Side-chain replacements in a minibinder against a Bacteroidales DUF695 domain-containing protein

Target sequence: MRLSDVWFTALSENESGQMITVYGRDELNEFTESGKFKERVEITWKYEGDGRGLPSDDLGEKMEAVEEALRKAMEKKDKLAILTGVYTGGGEKVWVFYTRTVRVFGERLNEALAPFELLPISIYTEMDPDWEEYKDMYEMKEWAVD

Starting minibinder, 69 residues: MTLEEILEKYNLDEDEVKFFYDFFETQPGAHLIGFYVYEDDEDDSYYLEAIWANDKGNMATWKRKLSPR

Predicted starting complex, target first:
Amino acid sequence: MRLSDVWFTALSENESGQMITVYGRDELNEFTESGKFKERVEITWKYEGDGRGLPSDDLGEKMEAVEEALRKAMEKKDKLAILTGVYTGGGEKVWVFYTRTVRVFGERLNEALAPFELLPISIYTEMDPDWEEYKDMYEMKEWAVD
Amino acid sequence: MTLEEILEKYNLDEDEVKFFYDFFETQPGAHLIGFYVYEDDEDDSYYLEAIWANDKGNMATWKRKLSPR
């Protein structure tokens, strides 16, 4: 199975009317159909946003470094987990992964984040064997911006 | 339900609880400040939640939704 690096960008709104940028991963059919990635992990980083609910440039650079560390840890060796979507806006950033196992995901998360001090992240996990979150997010592709 | 009854219903054992309890152990200066099992009033699901902090006041959490077996 080859992991795509094809993404789309869509715009959405939260309940308060604030703009949410959705960065969704495309061409994942082999992974969604494999039945191997049954657990969803949502990593949320809440921050004090600017007037548009976006992170500062410095915080954004740190978040990009964290994202790169996570993708390297989860996707490069054995595709333990797949980053499927990134939501930014309303004073929070959310990374969504689907993983083969939350236990190993947690071990790699700790290793990947060891160079950073304790980040103010909230991790939510639950079973999602049918990729319901991804399917709901993917519907936004019809509204994608180029 | 008691904690023991919840863990049996959701097929969790000591190793699963220890993993969740120790999750952020390798982060520099981090220590566990709370561990909870509770029911969300909105959907009646049970959750495990661990809260970690460091000496700088940064806090991280892991919340896992339990699914009956």
């Amino acid at each position: 199975m080859r992991l795509s690096d094809v993404w789309f960008t869509a715009l959405s709104e939260n309940e308060s009317g604030q703009m949410i940028t959705v960065y969704g991963r495309d061409e994942l059919n082999e992974f969604t159909e494999s039945g191997k990635f049954k657990e969803r992990v949502e990593i949320t980083w809440k921050y004090e946003g600017d007037g548009r609910g976006l992170p500062s440039d410095d915080l954004g650079e740190k978040m990009e470094a964290v994202e790169e560390a996570l993708r390297k840890a989860m996707e490069k060796k054995d595709k333990l987990a797949i980053l499927t979507g990134v939501y930014t806006g309303g004073g929070e950033k959310v990374w969504v992964f689907y993983t083969r196992t939350v236990r190993v995901f947690g071990e790699r998360l700790n290793e990947a984040l060891a160079p950073f001090e304790l980040l103010p992240i909230s991790i939510y996990t639950e079973m999602d064997p049918d990729w319901e979150e991804y399917k709901d997010m993917y519907e936004m592709k019809e509204w994608a911006v180029d | 339900m008691t904690l023991e009854e919840i863990l049996e219903k959701y097929n969790l054992d000591e190793d699963e609880v220890k993993f969740f309890y120790d999750f952020f152990e390798t982060q520099p200066g981090a220590h566990l400040i709370g561990f909870y099992v509770y029911e969300d009033d909105e959907d009646d699901s049970y959750y495990l939640e661990a809260i970690w902090a460091n000496d700088k006041g940064n806090m991280a959490t892991w919340k896992r939704k339990l699914s009956p077996r």

The site on the DUF695 protein comprises a helix (around Val102 to Leu113), a loop (Ala114 to Pro120) and a strand (Ile121 to Met127). The binder's second helix lies against the target helix, and its third strand pairs with the target strand through backbone hydrogen bonds. All structures and outcomes here are computed, with each mutant judged on its predicted interface and nothing measured. Each is compared with the baseline, the best design up to that point.

1. Lys56Arg alters a binder loop residue that forms a salt bridge with target Glu117. Computed binding is essentially unchanged, and Lys56 stays. Arginine keeps the bridge and also rests against Glu117, so either positive side chain appears to serve.

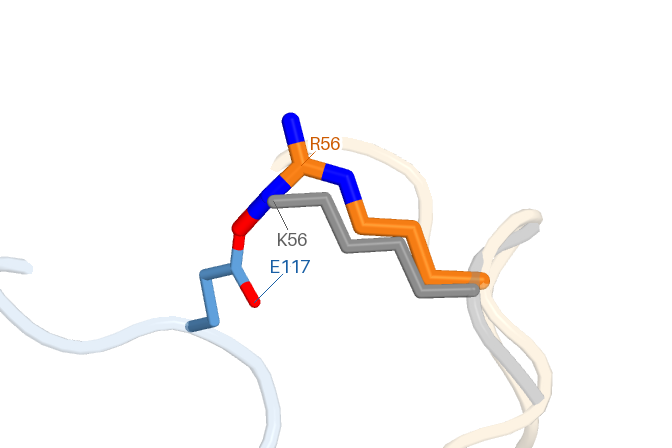
Lys56Arg beside target Glu117, with the old side chain in gray, the new one in orange and target residues in blue. These views use one predicted model apiece and draw its polar contacts as dashes; some don't hold up in repeat predictions, and the text doesn't count them.

2. Phe23Gly removes a ring from the binder's second helix, where the residue contacts target Gly106, Leu109 and Ile123 and makes a backbone hydrogen bond to Asn110. The mutant is comparable by the score and is not retained. Glycine only grazes Asn110, but binder Phe24 gains contact with target Ile121 and Ile123, which may compensate.

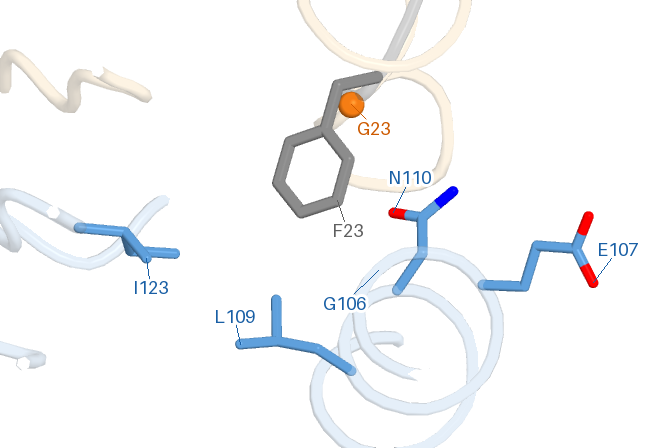
Phe23Gly with target Gly106, Leu109, Asn110 and Ile123.

3. Thr61Leu falls in the binder's pairing strand, where threonine shares backbone hydrogen bonds with target Ile121 and Ile123 and also bonds to Ser122. The replacement is predicted to impair binding and is dropped. Leucine preserves the pairing but merely leans on Ser122, suggesting that a small hydroxyl side chain suits this polar neighbor better.

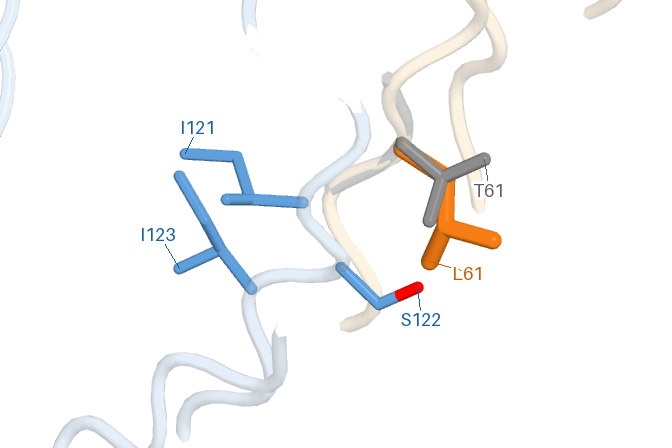
Thr61Leu with target Ile121, Ser122 and Ile123.

4. Phe19Met changes a binder helix residue lying against target Arg103 and Gly106. The modelled interface deteriorates, so the baseline stands. Methionine touches Val102 and Arg103 but leaves Gly106, and binder Gln27 loses its hydrogen bond to the target Asn110 backbone. The flexible chain may seat the helix less well.

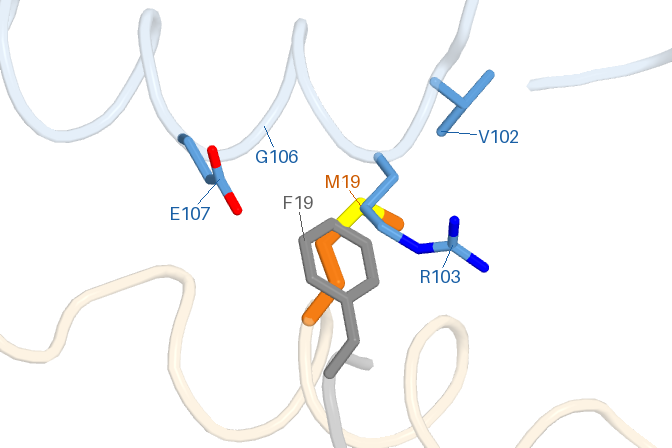
Phe19Met with target Val102, Arg103, Gly106 and Glu107.

5. Trp62Phe shrinks a binder strand residue that contacts target Val102, Gly106, Ile123 and Thr125 and hydrogen bonds to Thr125. Computed binding goes up, and this mutant becomes the baseline. Phenylalanine gives up Gly106 and the hydrogen bond but keeps the other contacts, while binder Phe24 reaches target Ile123. The smaller ring probably fits more easily between the target's helix and strand.

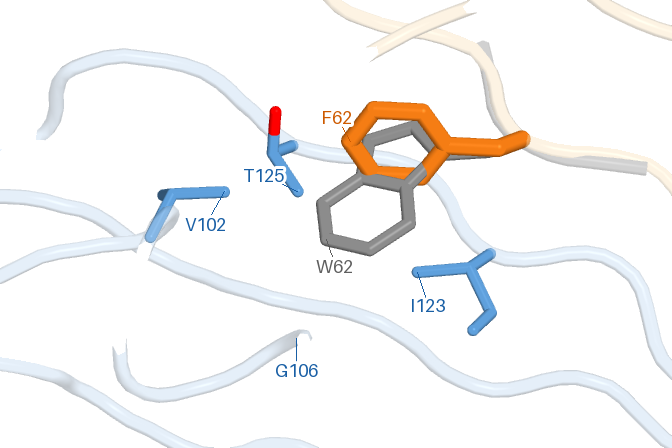
Trp62Phe with target Val102, Gly106, Ile123 and Thr125.

6. Phe19Pro replaces a binder ring that now rests on target Val102 and Arg103. It is expected to enhance affinity and is carried forward. Proline sits against Arg103, Gly106 and Glu107. Binder Asp15 gains contact with target Arg103, and Glu16 with Val102, although Glu16 also nears the like-charged target Glu39 and Phe23 loses some contacts. Compact proline, unlike the longer methionine, may let this end of the helix settle close to the target.

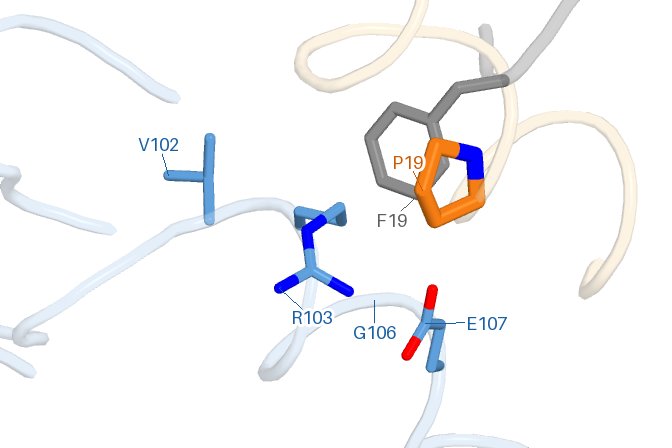
Phe19Pro with target Val102, Arg103, Gly106 and Glu107.

7. Phe23Leu puts a branched aliphatic group in place of the binder ring, which at this stage touches target Leu109, Asn110 and Leu113. Computed binding goes down sharply, and Phe23 stays. Leucine contacts Gly106 and Leu109 but misses Asn110 and Leu113, and binder Phe20 loses target Phe105. Since glycine was tolerated earlier, the ring may have become important only with Pro19 and Phe62 present.

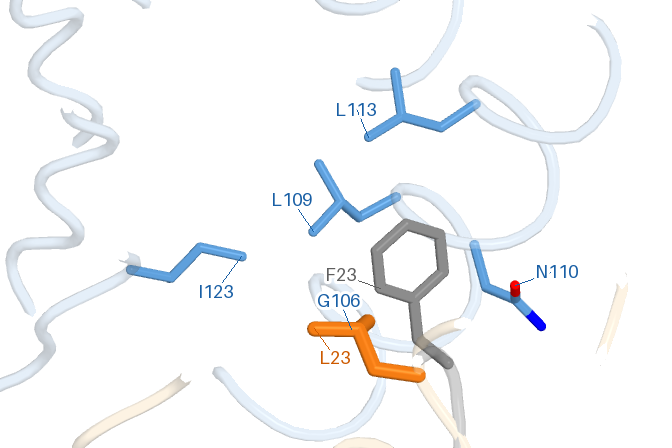
Phe23Leu with target Gly106, Leu109, Asn110, Leu113 and Ile123.

8. Phe23Arg introduces a positive charge at the same binder position, facing target Leu109, Asn110 and Leu113. This mutant is far inferior by the score and is discarded. Arginine holds Asn110 and Leu113 but not Leu109. Binder Phe20 loses target Phe105 and Thr125, and Phe24 loses Ile121. As with leucine, the neighboring aromatic packing is disturbed, so charge alone is unlikely to be the cause.

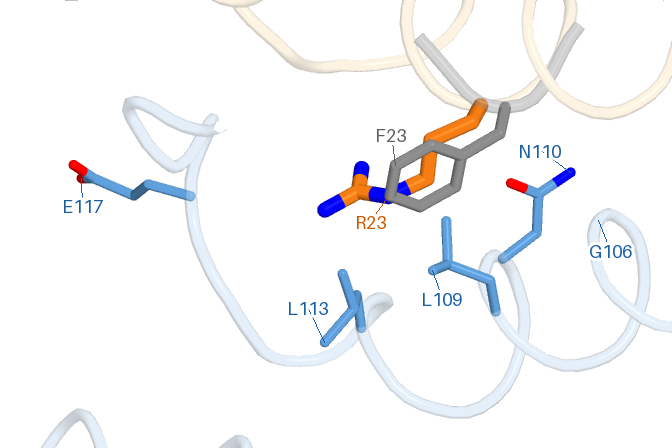
Phe23Arg with target Gly106, Leu109, Asn110, Leu113 and Glu117.

9. Gln27Lys modifies a binder loop residue that currently lies against target Leu118. The modelled interface improves, giving a new baseline. Lysine keeps that contact, extends along Glu117 and hydrogen bonds to the backbone of Leu113 and Phe116. Its ammonium group plausibly suits the carbonyl oxygens exposed where the target helix ends.

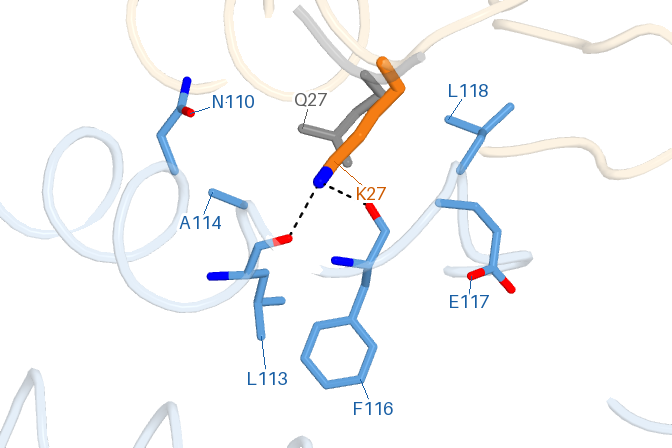
Gln27Lys with target Leu113, Phe116, Glu117 and Leu118.

10. Glu16Lys/Asn58Thr combines a helix and a strand replacement in the binder. Glu16 touches target Val102 near the negative Glu39, and Asn58 hydrogen bonds to the target Leu118 backbone. The pair is predicted to improve binding, and both are kept. Lys16 retains Val102 and turns the likely repulsion into a salt bridge with Glu39. Thr58 trades the hydrogen bond for packing against Leu118, Leu119 and Pro120. Either could contribute, since neither is tested alone.

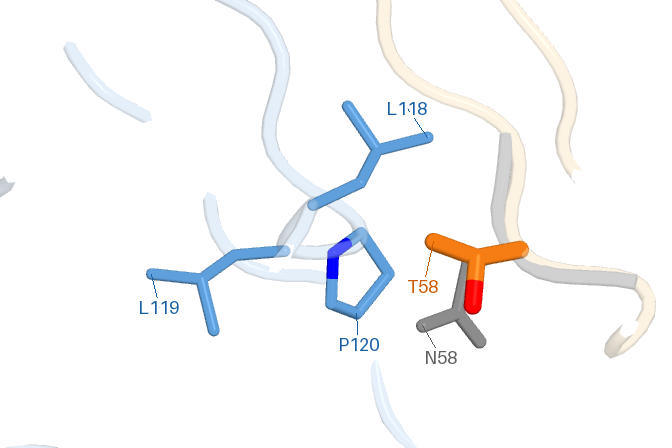
Asn58Thr with target Leu118, Leu119 and Pro120.

11. Asp22Asn neutralizes a binder helix residue that only brushes target Asn110. It is expected to reduce affinity greatly, and Asp22 is retained. Asparagine makes the same marginal contact, which does not explain the result. Farther along the helix, however, binder Lys16 loses target Glu39 and Val102, and Asp15 loses Arg103, so the effect may be an indirect shift of the helix.

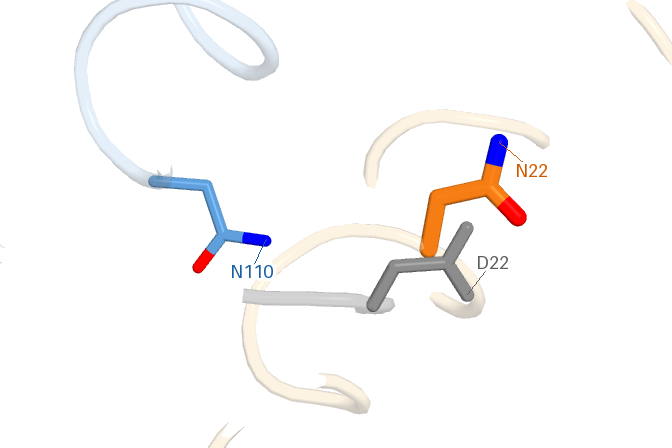
Asp22Asn beside target Asn110.

12. Arg64Met/Ser67Tyr changes the binder's final strand and tail. Arg64 hydrogen bonds to target Thr125, while Ser67 has no consistent partner. Computed binding stays about level, and neither replacement is adopted. Met64 scarcely reaches the target strand and binder Lys65 loses its packing against Tyr124, whereas Tyr67 lies on target Met127 and bonds to its backbone. The gains and losses may cancel.

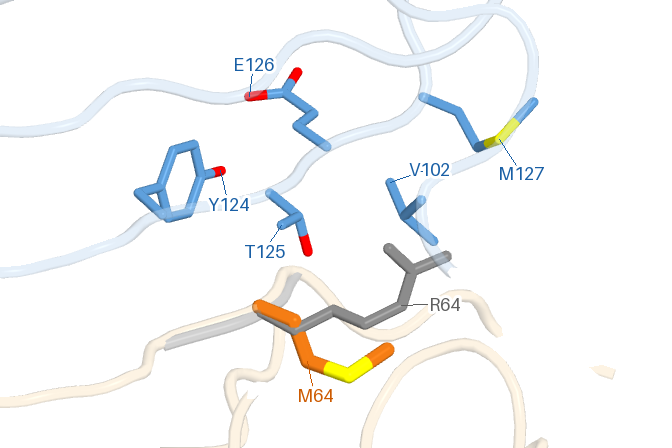
Arg64Met with target Tyr124, Thr125, Glu126 and Met127.

13. Met59Gln makes a binder strand residue more polar at a position only loosely in touch with target Leu119, Pro120 and Ile121. The modelled interface is neither better nor worse, and Met59 remains. Glutamine is equally peripheral, which probably accounts for the tolerance.

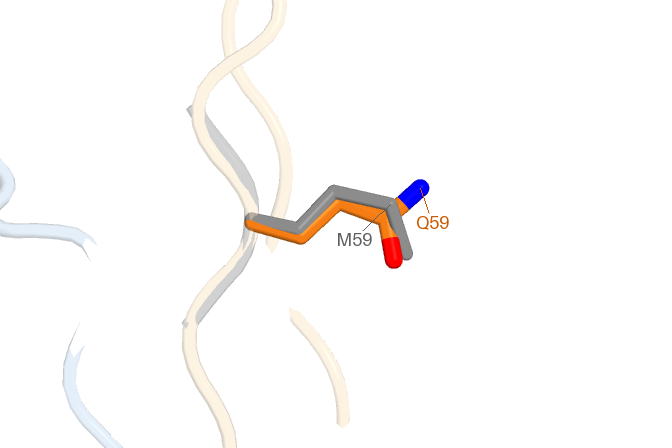
Met59Gln, with no target residue near enough to be drawn.

14. Thr61Ser removes a methyl group from the binder residue that pairs with target Ile121 and Ile123 and now rests against Ser122. No clear change in affinity is expected, so threonine stays. Serine maintains the pairing and hydrogen bonds to Ser122. Together with the leucine result, this suggests a preference for a small, polar side chain.

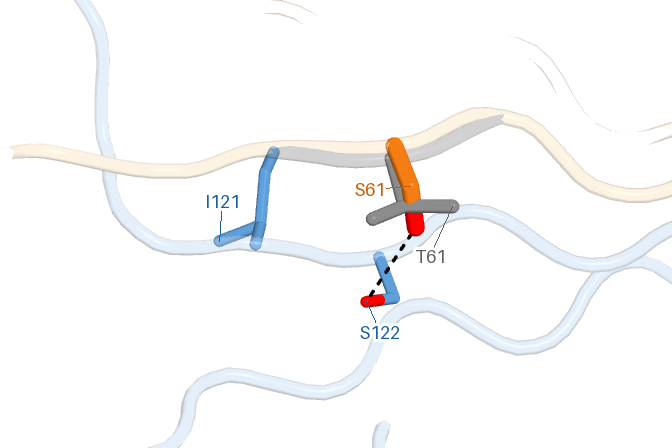
Thr61Ser with target Ile121 and Ser122.

15. Ala53Glu adds a charge to the binder's second strand, where alanine has slight contact with target Leu118. The mutant is roughly equivalent by the score and is not carried forward. Glutamate also only skims Leu118 and finds no new target partner.

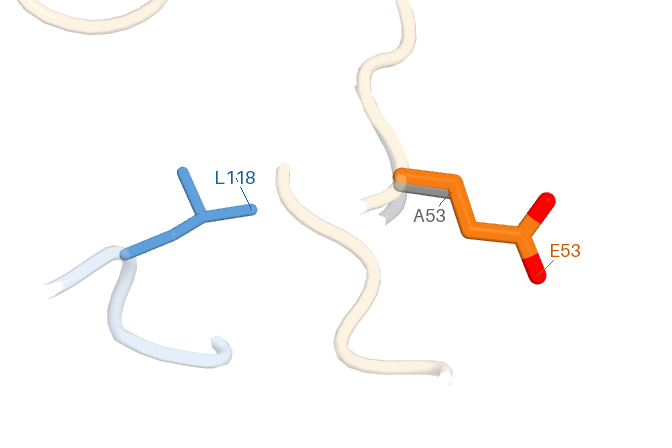
Ala53Glu beside target Leu118.

16. Asp15Phe exchanges an acid for an aromatic ring where the binder helix meets target Arg103. The predicted effect on binding is negligible, and the baseline is unchanged. Phenylalanine lies against Arg103 as aspartate did, suggesting that this contact does not depend on negative charge.

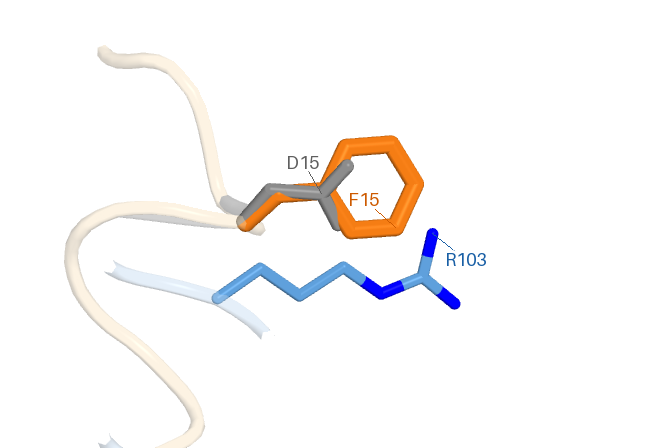
Asp15Phe beside target Arg103.

The best design overall is mutant 10, which carries Glu16Lys/Phe19Pro/Gln27Lys/Asn58Thr/Trp62Phe. It is far superior to the start by the score, and its interface is predicted with confidence.

Final sequence: MTLEEILEKYNLDEDKVKPFYDFFETKPGAHLIGFYVYEDDEDDSYYLEAIWANDKGTMATFKRKLSPR

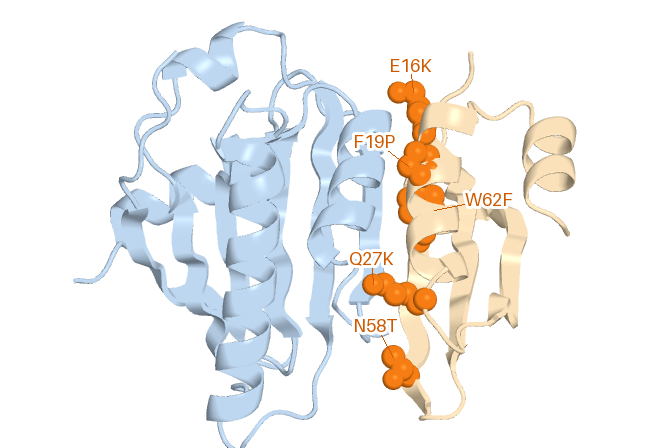
The final complex, with the target in pale blue, the binder in pale orange and the side chains that differ from the start as orange spheres.

The predictions favor a binder that pairs with the target strand and packs aromatic rings against the nonpolar surface beside it. Binder residues 61, 63 and 65 supply backbone hydrogen bonds to target Ile121, Ile123 and Thr125, with threonine or serine preferred over leucine at 61. Binder Phe20, Phe23 and Phe24 together cover target Phe105, Leu109, Leu113, Leu118 and Ile123, although only position 23 is varied. Phenylalanine is favored over tryptophan at 62, and proline over phenylalanine or methionine at 19, opposite target Arg103 and Gly106.

At the margins, the models favor lysine at binder position 27, bonding to the target backbone at Leu113 and Phe116. They also favor Lys16 facing target Glu39 together with Thr58 against the Leu118 to Pro120 loop. Binder positions 15, 53, 56 and 59 accept the replacements tried without predicted benefit. The changes to avoid are methionine at 19, leucine at 61 and, above all, leucine or arginine at 23 and asparagine at 22. The last shows that a residue with almost no target contact can still matter greatly to computed binding.